The target is a WGR domain-containing protein from an unclassified Campylobacter.

Target sequence: MQTTIFRATDKGNTRYYQMSMEQTLFNTFLVERKYGNVNYKSHTGLKIDYFDELEQAQAFYDKMLKNKAKKGYK

Starting nanobody, numbered sequentially like the target: QVQLQESGGGLVQAGGSLRLSCAASGRTDRIDIMGWFRQAPGKEREFVAAVRWDNGRTYNADSVKGRFTISRDNAKNTVSLQMNSLKPEDTAVYYCAAQVLDRDELRLEYYWGQGTQVTVSS

In silico complex, binder last:
């Protein structure tokens, strides 16, 4: 499952926030969050979080998406 | 690209021990998890044990808890599996596996060794 959301800045730049959630072959669940400015080649940040249960990973994913929506991402 | 090479397989009597090793080479800076799977004749491949590269947390299948211990050496990009109290049902080909995150596509990639035979005689 992957979502990419965007926010415009006051200076006319656009920031992206890309999230993915996957089950691993090793019986763990992974949430990844990559973010930066669409005008730059490299991301400014990358977060990787592991969870033992699908429900925990899903709740984290939904919470992060909701928090970014409050900050103007869509 | 990650290449994996297993070693340490062989023949051992029940109750004995073996230590498997797996060395990773290539783009090893992207490895997130390494571990072991096994496949006995006529059975599906099953998870055995894994270790997270970032914090050293380990995971074990219920069938091997208390008998097998996975460990890592980050300086050498090597994982080892210490197998104690071996049983005939542990007989299988053991495969090393590495999980790598493609940070451009945010997609998991898996790399596999060729396998090493472990045979436990009664």
């Amino acid at each position: 499952m992957q979502t990419t959301i965007f926010r415009a800045t006051d200076k006319g730049n656009t920031r992206y926030y890309q999230m993915s959630m996957e089950q691993t072959l090793f019986n763990t669940f992974l949430v990844e969050r990559k973010y930066g400015n669409v005008n730059y080649k490299s991301h400014t940040g990358l977060k990787i979080d592991y969870f033992d249960e699908l429900e925990q990973a899903q709740a984290f994913y939904d919470k992060m998406l909701k928090n970014k929506a409050k900050k103007g991402y869509k | 690209q990650v290449q994996l090479q297993e070693s340490g397989g062989g023949l051992v009597q029940a109750g004995g021990s073996l230590r498997l090793s797996c060395a990773a080479s290539g783009r090893t800076d992207r490895i997130d998890i390494m571990g072991w799977f096994r496949q006995a004749p006529g059975k599906e491949r099953e998870f055995v044990a894994a270790v997270r590269w970032d914090n050293g947390r380990t995971y074990n299948a219920d069938s091997v808890k208390g008998r097998f211990t996975i460990s890592r050496d980050n300086a050498k990009n090597t994982v080892s599996l210490q197998m104690n109290s071996l049983k005939p049902e542990d007989t299988a080909v053991y495969y090393c596996a590495a999980q790598v995150l493609d940070r451009d596509e945010l997609r998991l990639e898996y790399y596999w060794g060729q396998g090493t035979q472990v045979t436990v005689s009664s």

All structures here are computed, and each substitution's effect is inferred from a model's assessment of the interface, not measured.

Would Q99D, in the binder's CDR3 loop, change predicted binding compared with the starting design?

Result: No, essentially no change. Q99 hydrogen-bonds to target Y50 and rests against T24 and F26. The shorter aspartate keeps that packing but bonds to the backbone of target L25, which binder Y110 stops doing. The exchanges seem to cancel, and the starting design remains the template, the best design so far.

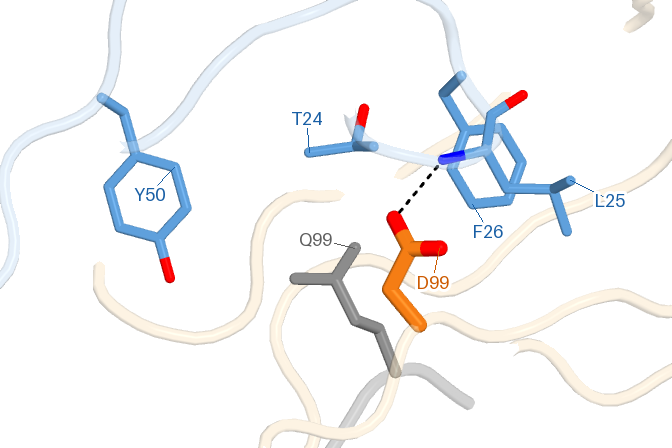
Q99D beside target T24, L25, F26 and Y50, with the old side chain gray, the new one orange and target residues blue. These views use one predicted model apiece and draw its polar contacts as dashes; the text goes by what most predictions agree on, which may be fewer bonds.

Is predicted binding impaired by D32L, in CDR1?

Result: No, it's enhanced. The aspartate only grazes target Y50, whereas leucine settles against both I48 and Y50. That hydrophobic patch probably suits a greasy side chain better than a charge. Binder Y59 also gains a hydrogen bond to target D52, and D32L joins the template.

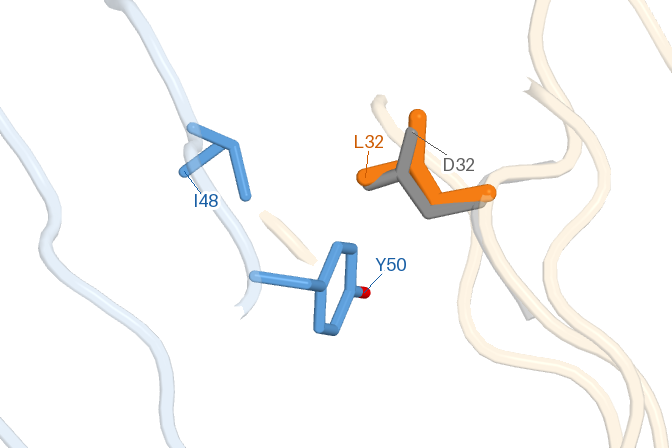
D32L near target I48 and Y50, with the old binder overlaid on the new pose.

With Y110N, in CDR3, is modelled binding tightened or loosened?

Result: Loosened, and by a lot. The tyrosine covers L25 and F26 in a target loop and hydrogen-bonds to the L25 backbone. Asparagine likely lacks the reach and surface to do the same, and the model finds no convincing binding mode.

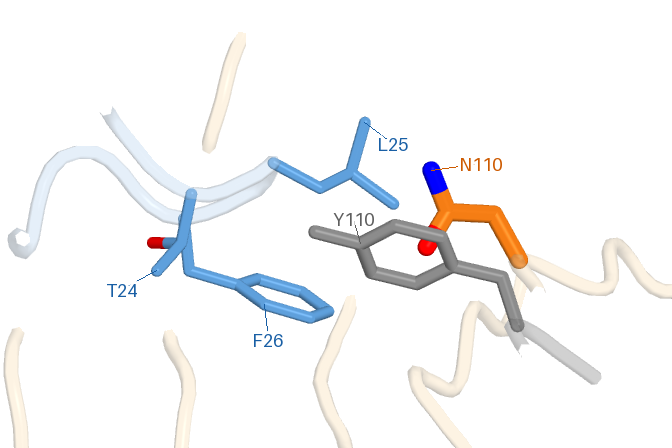
Y110N beside target T24, L25 and F26.

True or false: R52H+Y110L changes predicted binding very little.

Result: False; it deteriorates sharply. In the template, R52 of CDR2 lies against target Y50, while Y110 holds the L25 loop. Both replacements are shorter, and leucine has no hydroxyl to bond with. No reliable complex emerges, and either could be responsible.

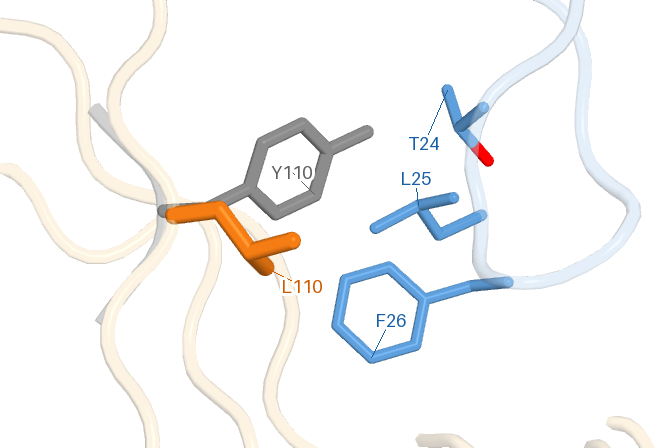
Y110L near target T24, L25 and F26, overlaid on the earlier pose.

Would I33G+Y59L, in CDR1 and CDR2, be expected to bind any differently from the template?

Result: Yes, more weakly. I33 contacts the target's F26 and Y50 rings, while glycine hardly reaches F26. Leucine at 59 gives up tyrosine's packing on target T28 and hydrogen bond to D52, touching N27 instead. Both losses plausibly contribute.

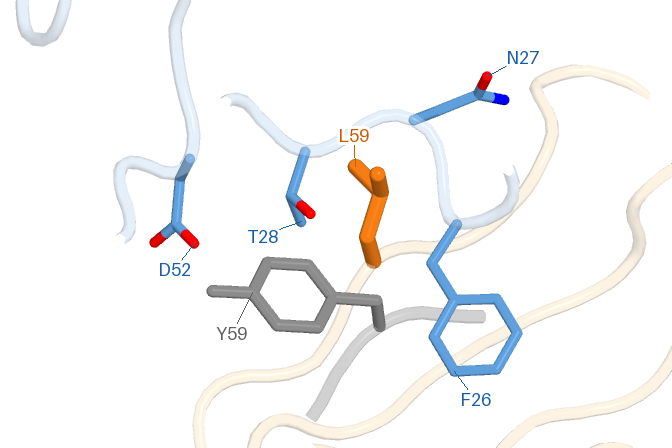
Y59L among target F26, N27, T28 and D52.

Does Q99D+L108T, both in CDR3, impair predicted binding?

Result: Not at all; it's greatly enhanced. L108 lay against target L30 and I48. In a shifted pose, threonine hydrogen-bonds to target E22 and E32, and its backbone also bonds to E22. A small hydroxyl-bearing residue seems well suited to these acidic strand positions.

D99 again swaps target Y50 for the L25 backbone, and binder L32 gains a backbone bond to Y50. Q99D was neutral on the starting design, but L108T is untested alone, so the credit goes to the pair. Both enter the template.

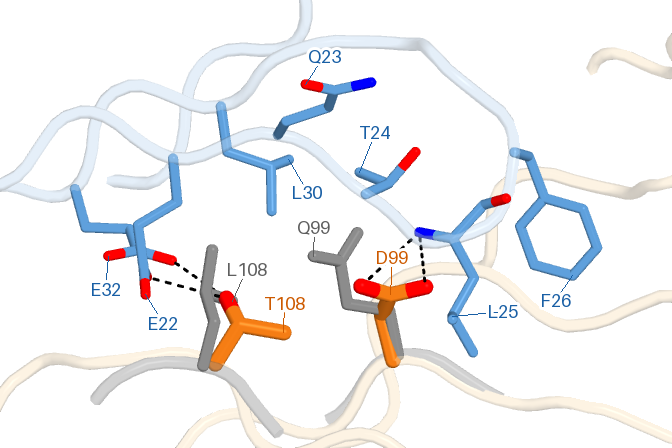
Q99D+L108T around target E22, T24, L25 and E32, with the old binder overlaid on the new pose.

With L106W+Y110D, is predicted binding tighter or looser?

Result: Far looser, with no dependable pose. L106, in CDR3, nestles among target Q18 to S20 and E32 to K34, its backbone bonding to Q2 and S20. Tryptophan may be too bulky there. Y110 now bonds to the target's Q23 backbone and covers L25, a hydrophobic neighbor that aspartate probably suits poorly.

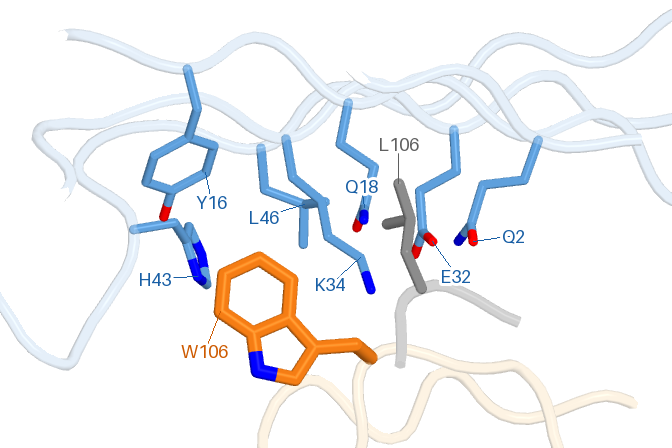
L106W near target Q2, Q18, E32 and K34.

True or false: D54N+R57W, in CDR2, leaves modelled binding much as it is.

Result: False; it falls steeply. D54 touches target Y50, and R57 forms a salt bridge with target D52. Tryptophan cannot supply that charge pairing, a plausible cause, though without a credible complex the milder D54N cannot be cleared.

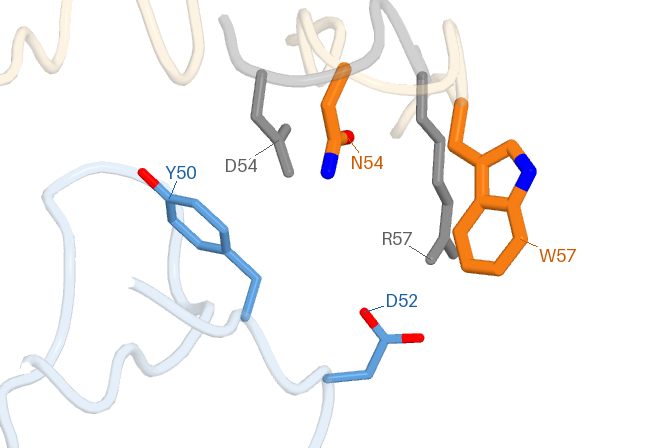
D54N+R57W beside target Y50 and D52.

Would E105Q+Y110L, in CDR3, alter predicted binding?

Result: Yes, it is much weaker. The backbone bond from binder position 105 to target Q2 disappears. Leucine at 110 touches target F26 in place of Q23 and L25. The pose shifts, and binder L32 loses its backbone bond to target Y50, so the damage extends beyond the substituted sites.

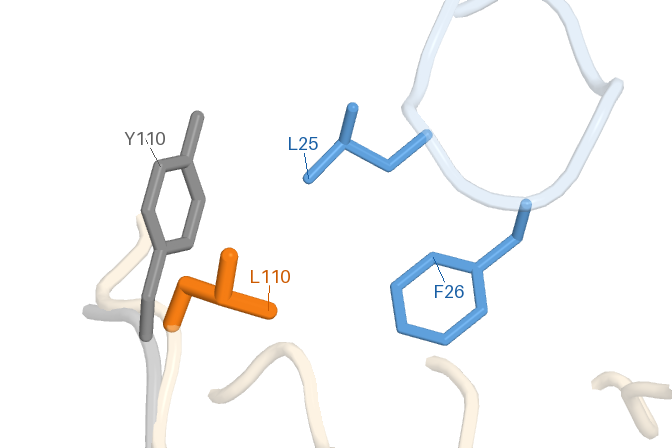
Y110L near target L25 and F26, with the old binder overlaid on the new pose.

Is predicted binding harmed by L32F+Y110W?

Result: Yes, badly. L32 fits against target I48 and Y50, and Y110 against Q23 and L25. Both replacements are larger and might crowd those sites, but the model cannot place the binder well enough to show it.

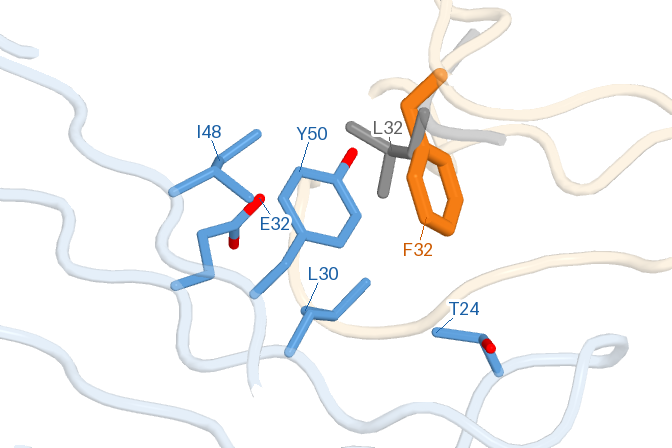
L32F near target L30, I48 and Y50.

Does D99L+E105R tighten or loosen the modelled interaction?

Result: It loosens it considerably. Leucine cannot make aspartate's hydrogen bond to the target L25 backbone, and only brushes T24, F26 and Y50. Arginine reverses the charge at 105 and keeps no lasting contact, forfeiting the bond to target Q2. The pose moves, perhaps because both anchors go at once.

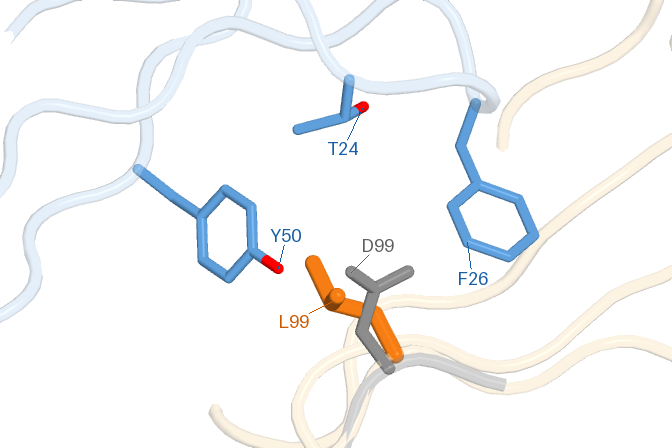
D99L near target T24, F26 and Y50, with the old binder overlaid on the new pose.

True or false: D54E+D99E makes little difference to predicted binding.

Result: False; it worsens greatly. Each side chain keeps its charge and grows by one carbon. E54 lets go of target Y50, while E99 leaves T24 and L25 to bond with Y50, as glutamine did, and the pose shifts. Length appears to matter at one or both positions.

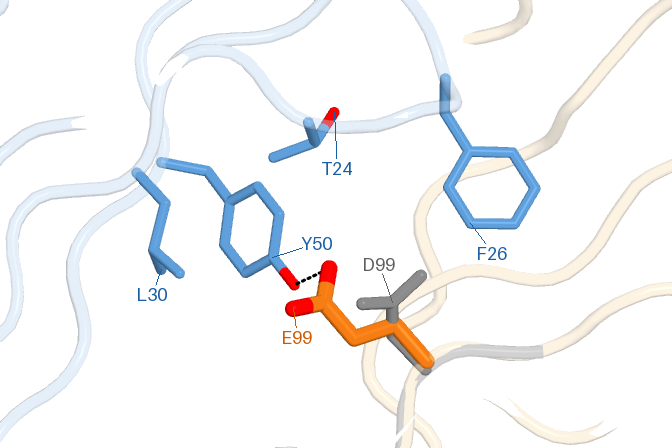
D99E near target T24, F26 and Y50, with the old binder overlaid on the new pose.

Would A97S+Y110F be expected to bind differently from the template?

Result: Yes, far more weakly, with no trustworthy pose. A97, at the base of CDR3, skims target L25 and F26, and serine adds a hydroxyl beside those hydrophobic residues. Phenylalanine keeps the ring at 110 but lacks the hydroxyl for bonding to the target's Q23 backbone. Either could explain the drop.

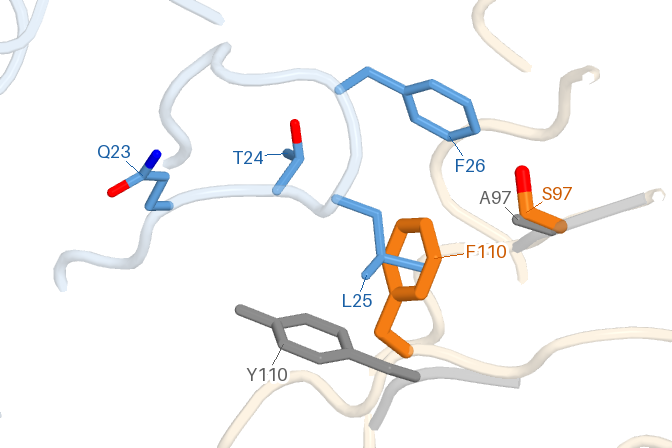
A97S+Y110F near target Q23, L25 and F26, overlaid on the earlier pose.

Is predicted binding impaired by R52V?

Result: Yes, severely. Valine still touches target Y50, as arginine does, but binder D54 loses contact with that residue and binder L32 loses its backbone bond to it. The long arginine may help organize this corner of the interface, although its own contacts don't explain so large a loss.

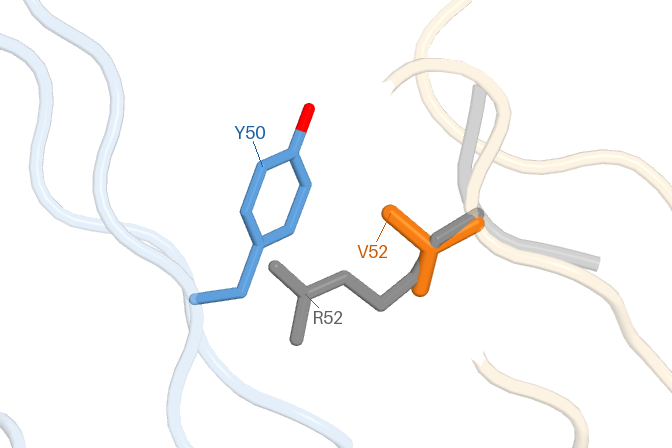
R52V beside target Y50.

With L101Y+Y110T, is modelled binding tightened or loosened?

Result: Greatly loosened. L101, in CDR3, sits against target E32, L46 and I48, where tyrosine may be too large. Threonine at 110 keeps a hydroxyl but probably cannot reach the target's Q23 backbone. No clear binding mode remains to separate the two effects.

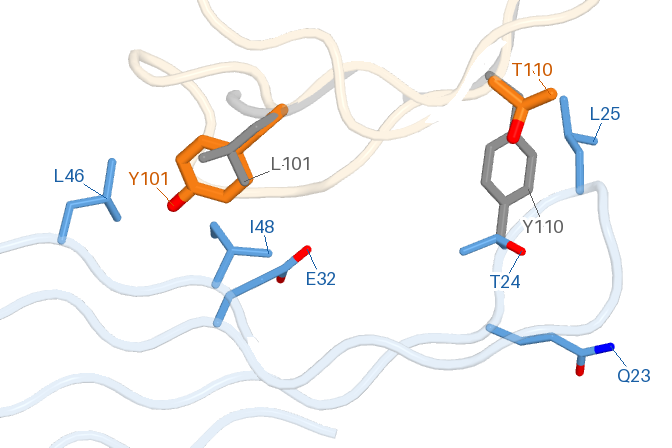
L101Y+Y110T near target Q23, L25, E32, L46 and I48, overlaid on the earlier pose.

True or false: R30S+R103Q changes predicted binding very little.

Result: False; it improves. Position 30, in CDR1, makes no lasting target contact before or after. In CDR3, Q103 keeps arginine's backbone bond to target K34 and its packing on L46. The contacts don't explain the gain, though shedding two positive charges might ease the approach to the target's lysines. Both substitutions join the template.

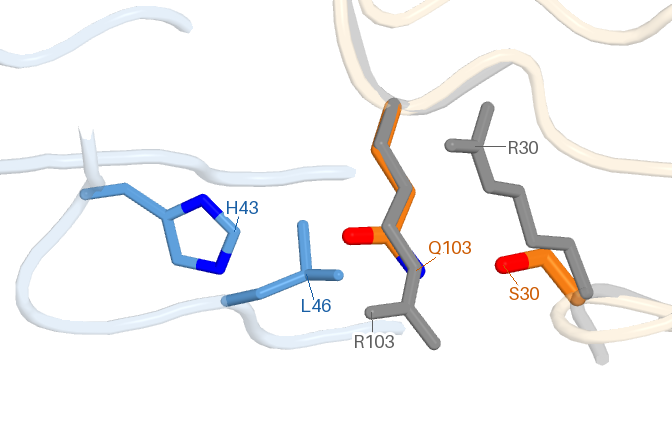
R30S+R103Q with target H43 and L46.

Would L32Y+I33L change how strongly the binder is predicted to bind?

Result: Yes, it binds far more weakly in the model, which settles on no pose. L32 meets target I48 and Y50, and I33 meets T24 and F26. Tyrosine adds bulk and leucine moves a branch point, so either may spoil a close fit.

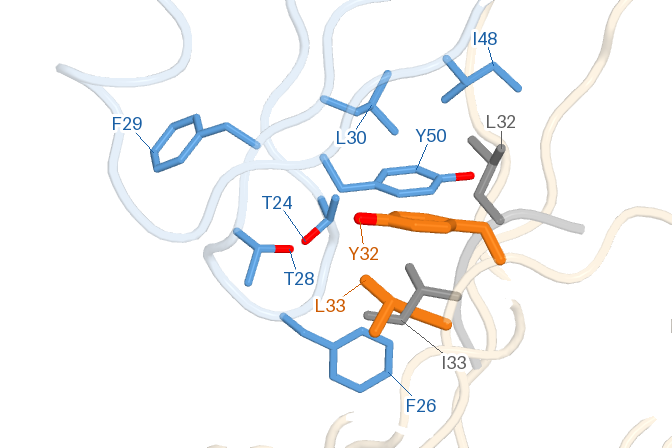
L32Y+I33L among target T24, F26, I48 and Y50.

Is predicted binding impaired by Y110L alone?

Result: Yes, heavily. Leucine again trades the target's Q23 backbone and L25 for F26. The pose shifts, and binder L32, I33 and D54 all lose contacts, as they did with E105Q+Y110L. Tyrosine's ring and hydroxyl together seem to hold the binder in register.

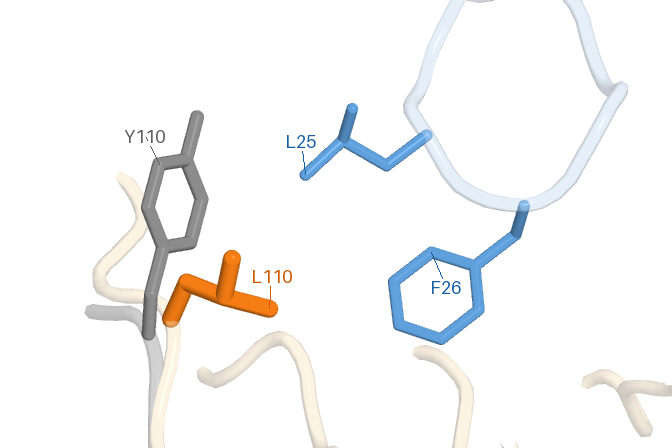
Y110L near target L25 and F26, with the old binder overlaid on the new pose.

The best design overall carries R30S+D32L+Q99D+R103Q+L108T, and is predicted to bind far better than the start, through a confidently modelled interface.

Final sequence: QVQLQESGGGLVQAGGSLRLSCAASGRTDSILIMGWFRQAPGKEREFVAAVRWDNGRTYNADSVKGRFTISRDNAKNTVSLQMNSLKPEDTAVYYCAADVLDQDELRTEYYWGQGTQVTVSS

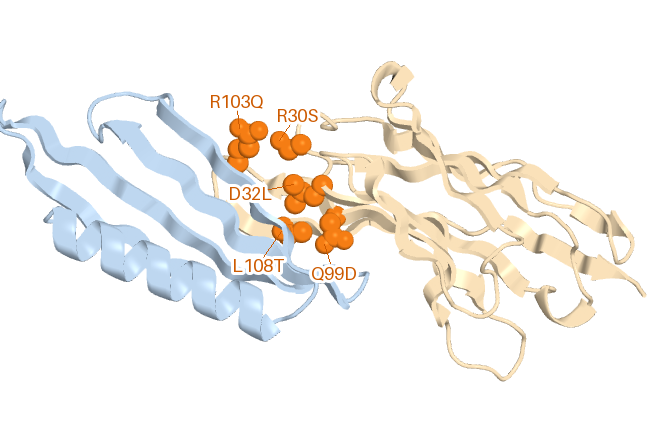
The final complex, with the target pale blue, the binder pale orange and substituted side chains as orange spheres.

The predictions favor a binder that encloses the target's L25 and F26 loop with hydrophobic side chains, here I33, F37, F47, A50 and W112, while short D99 and long Y110 bond to the nearby target backbone. Tyrosine at 110 looks especially important: asparagine and leucine are each costly alone, and every pair that replaces it also fares poorly.

Around target I48 and Y50, the model prefers leucine to aspartate at binder position 32, and arginine to valine at 52. Target D52 is served by the binder's positive R57 and hydrogen-bonding Y59. Along the target's strands, the favored CDR3 offers a small polar T108 to E22 and E32, packs with L101 and L106, and makes backbone bonds to Q2, S20 and K34.

The predictions argue against adding bulk at binder positions 32, 101 and 106, lengthening the aspartates at 54 and 99, stripping the side chain from 33, or removing the charge at 57. Those warnings come from paired substitutions, so each is tentative, as is the preference for neutral residues at 30 and 103.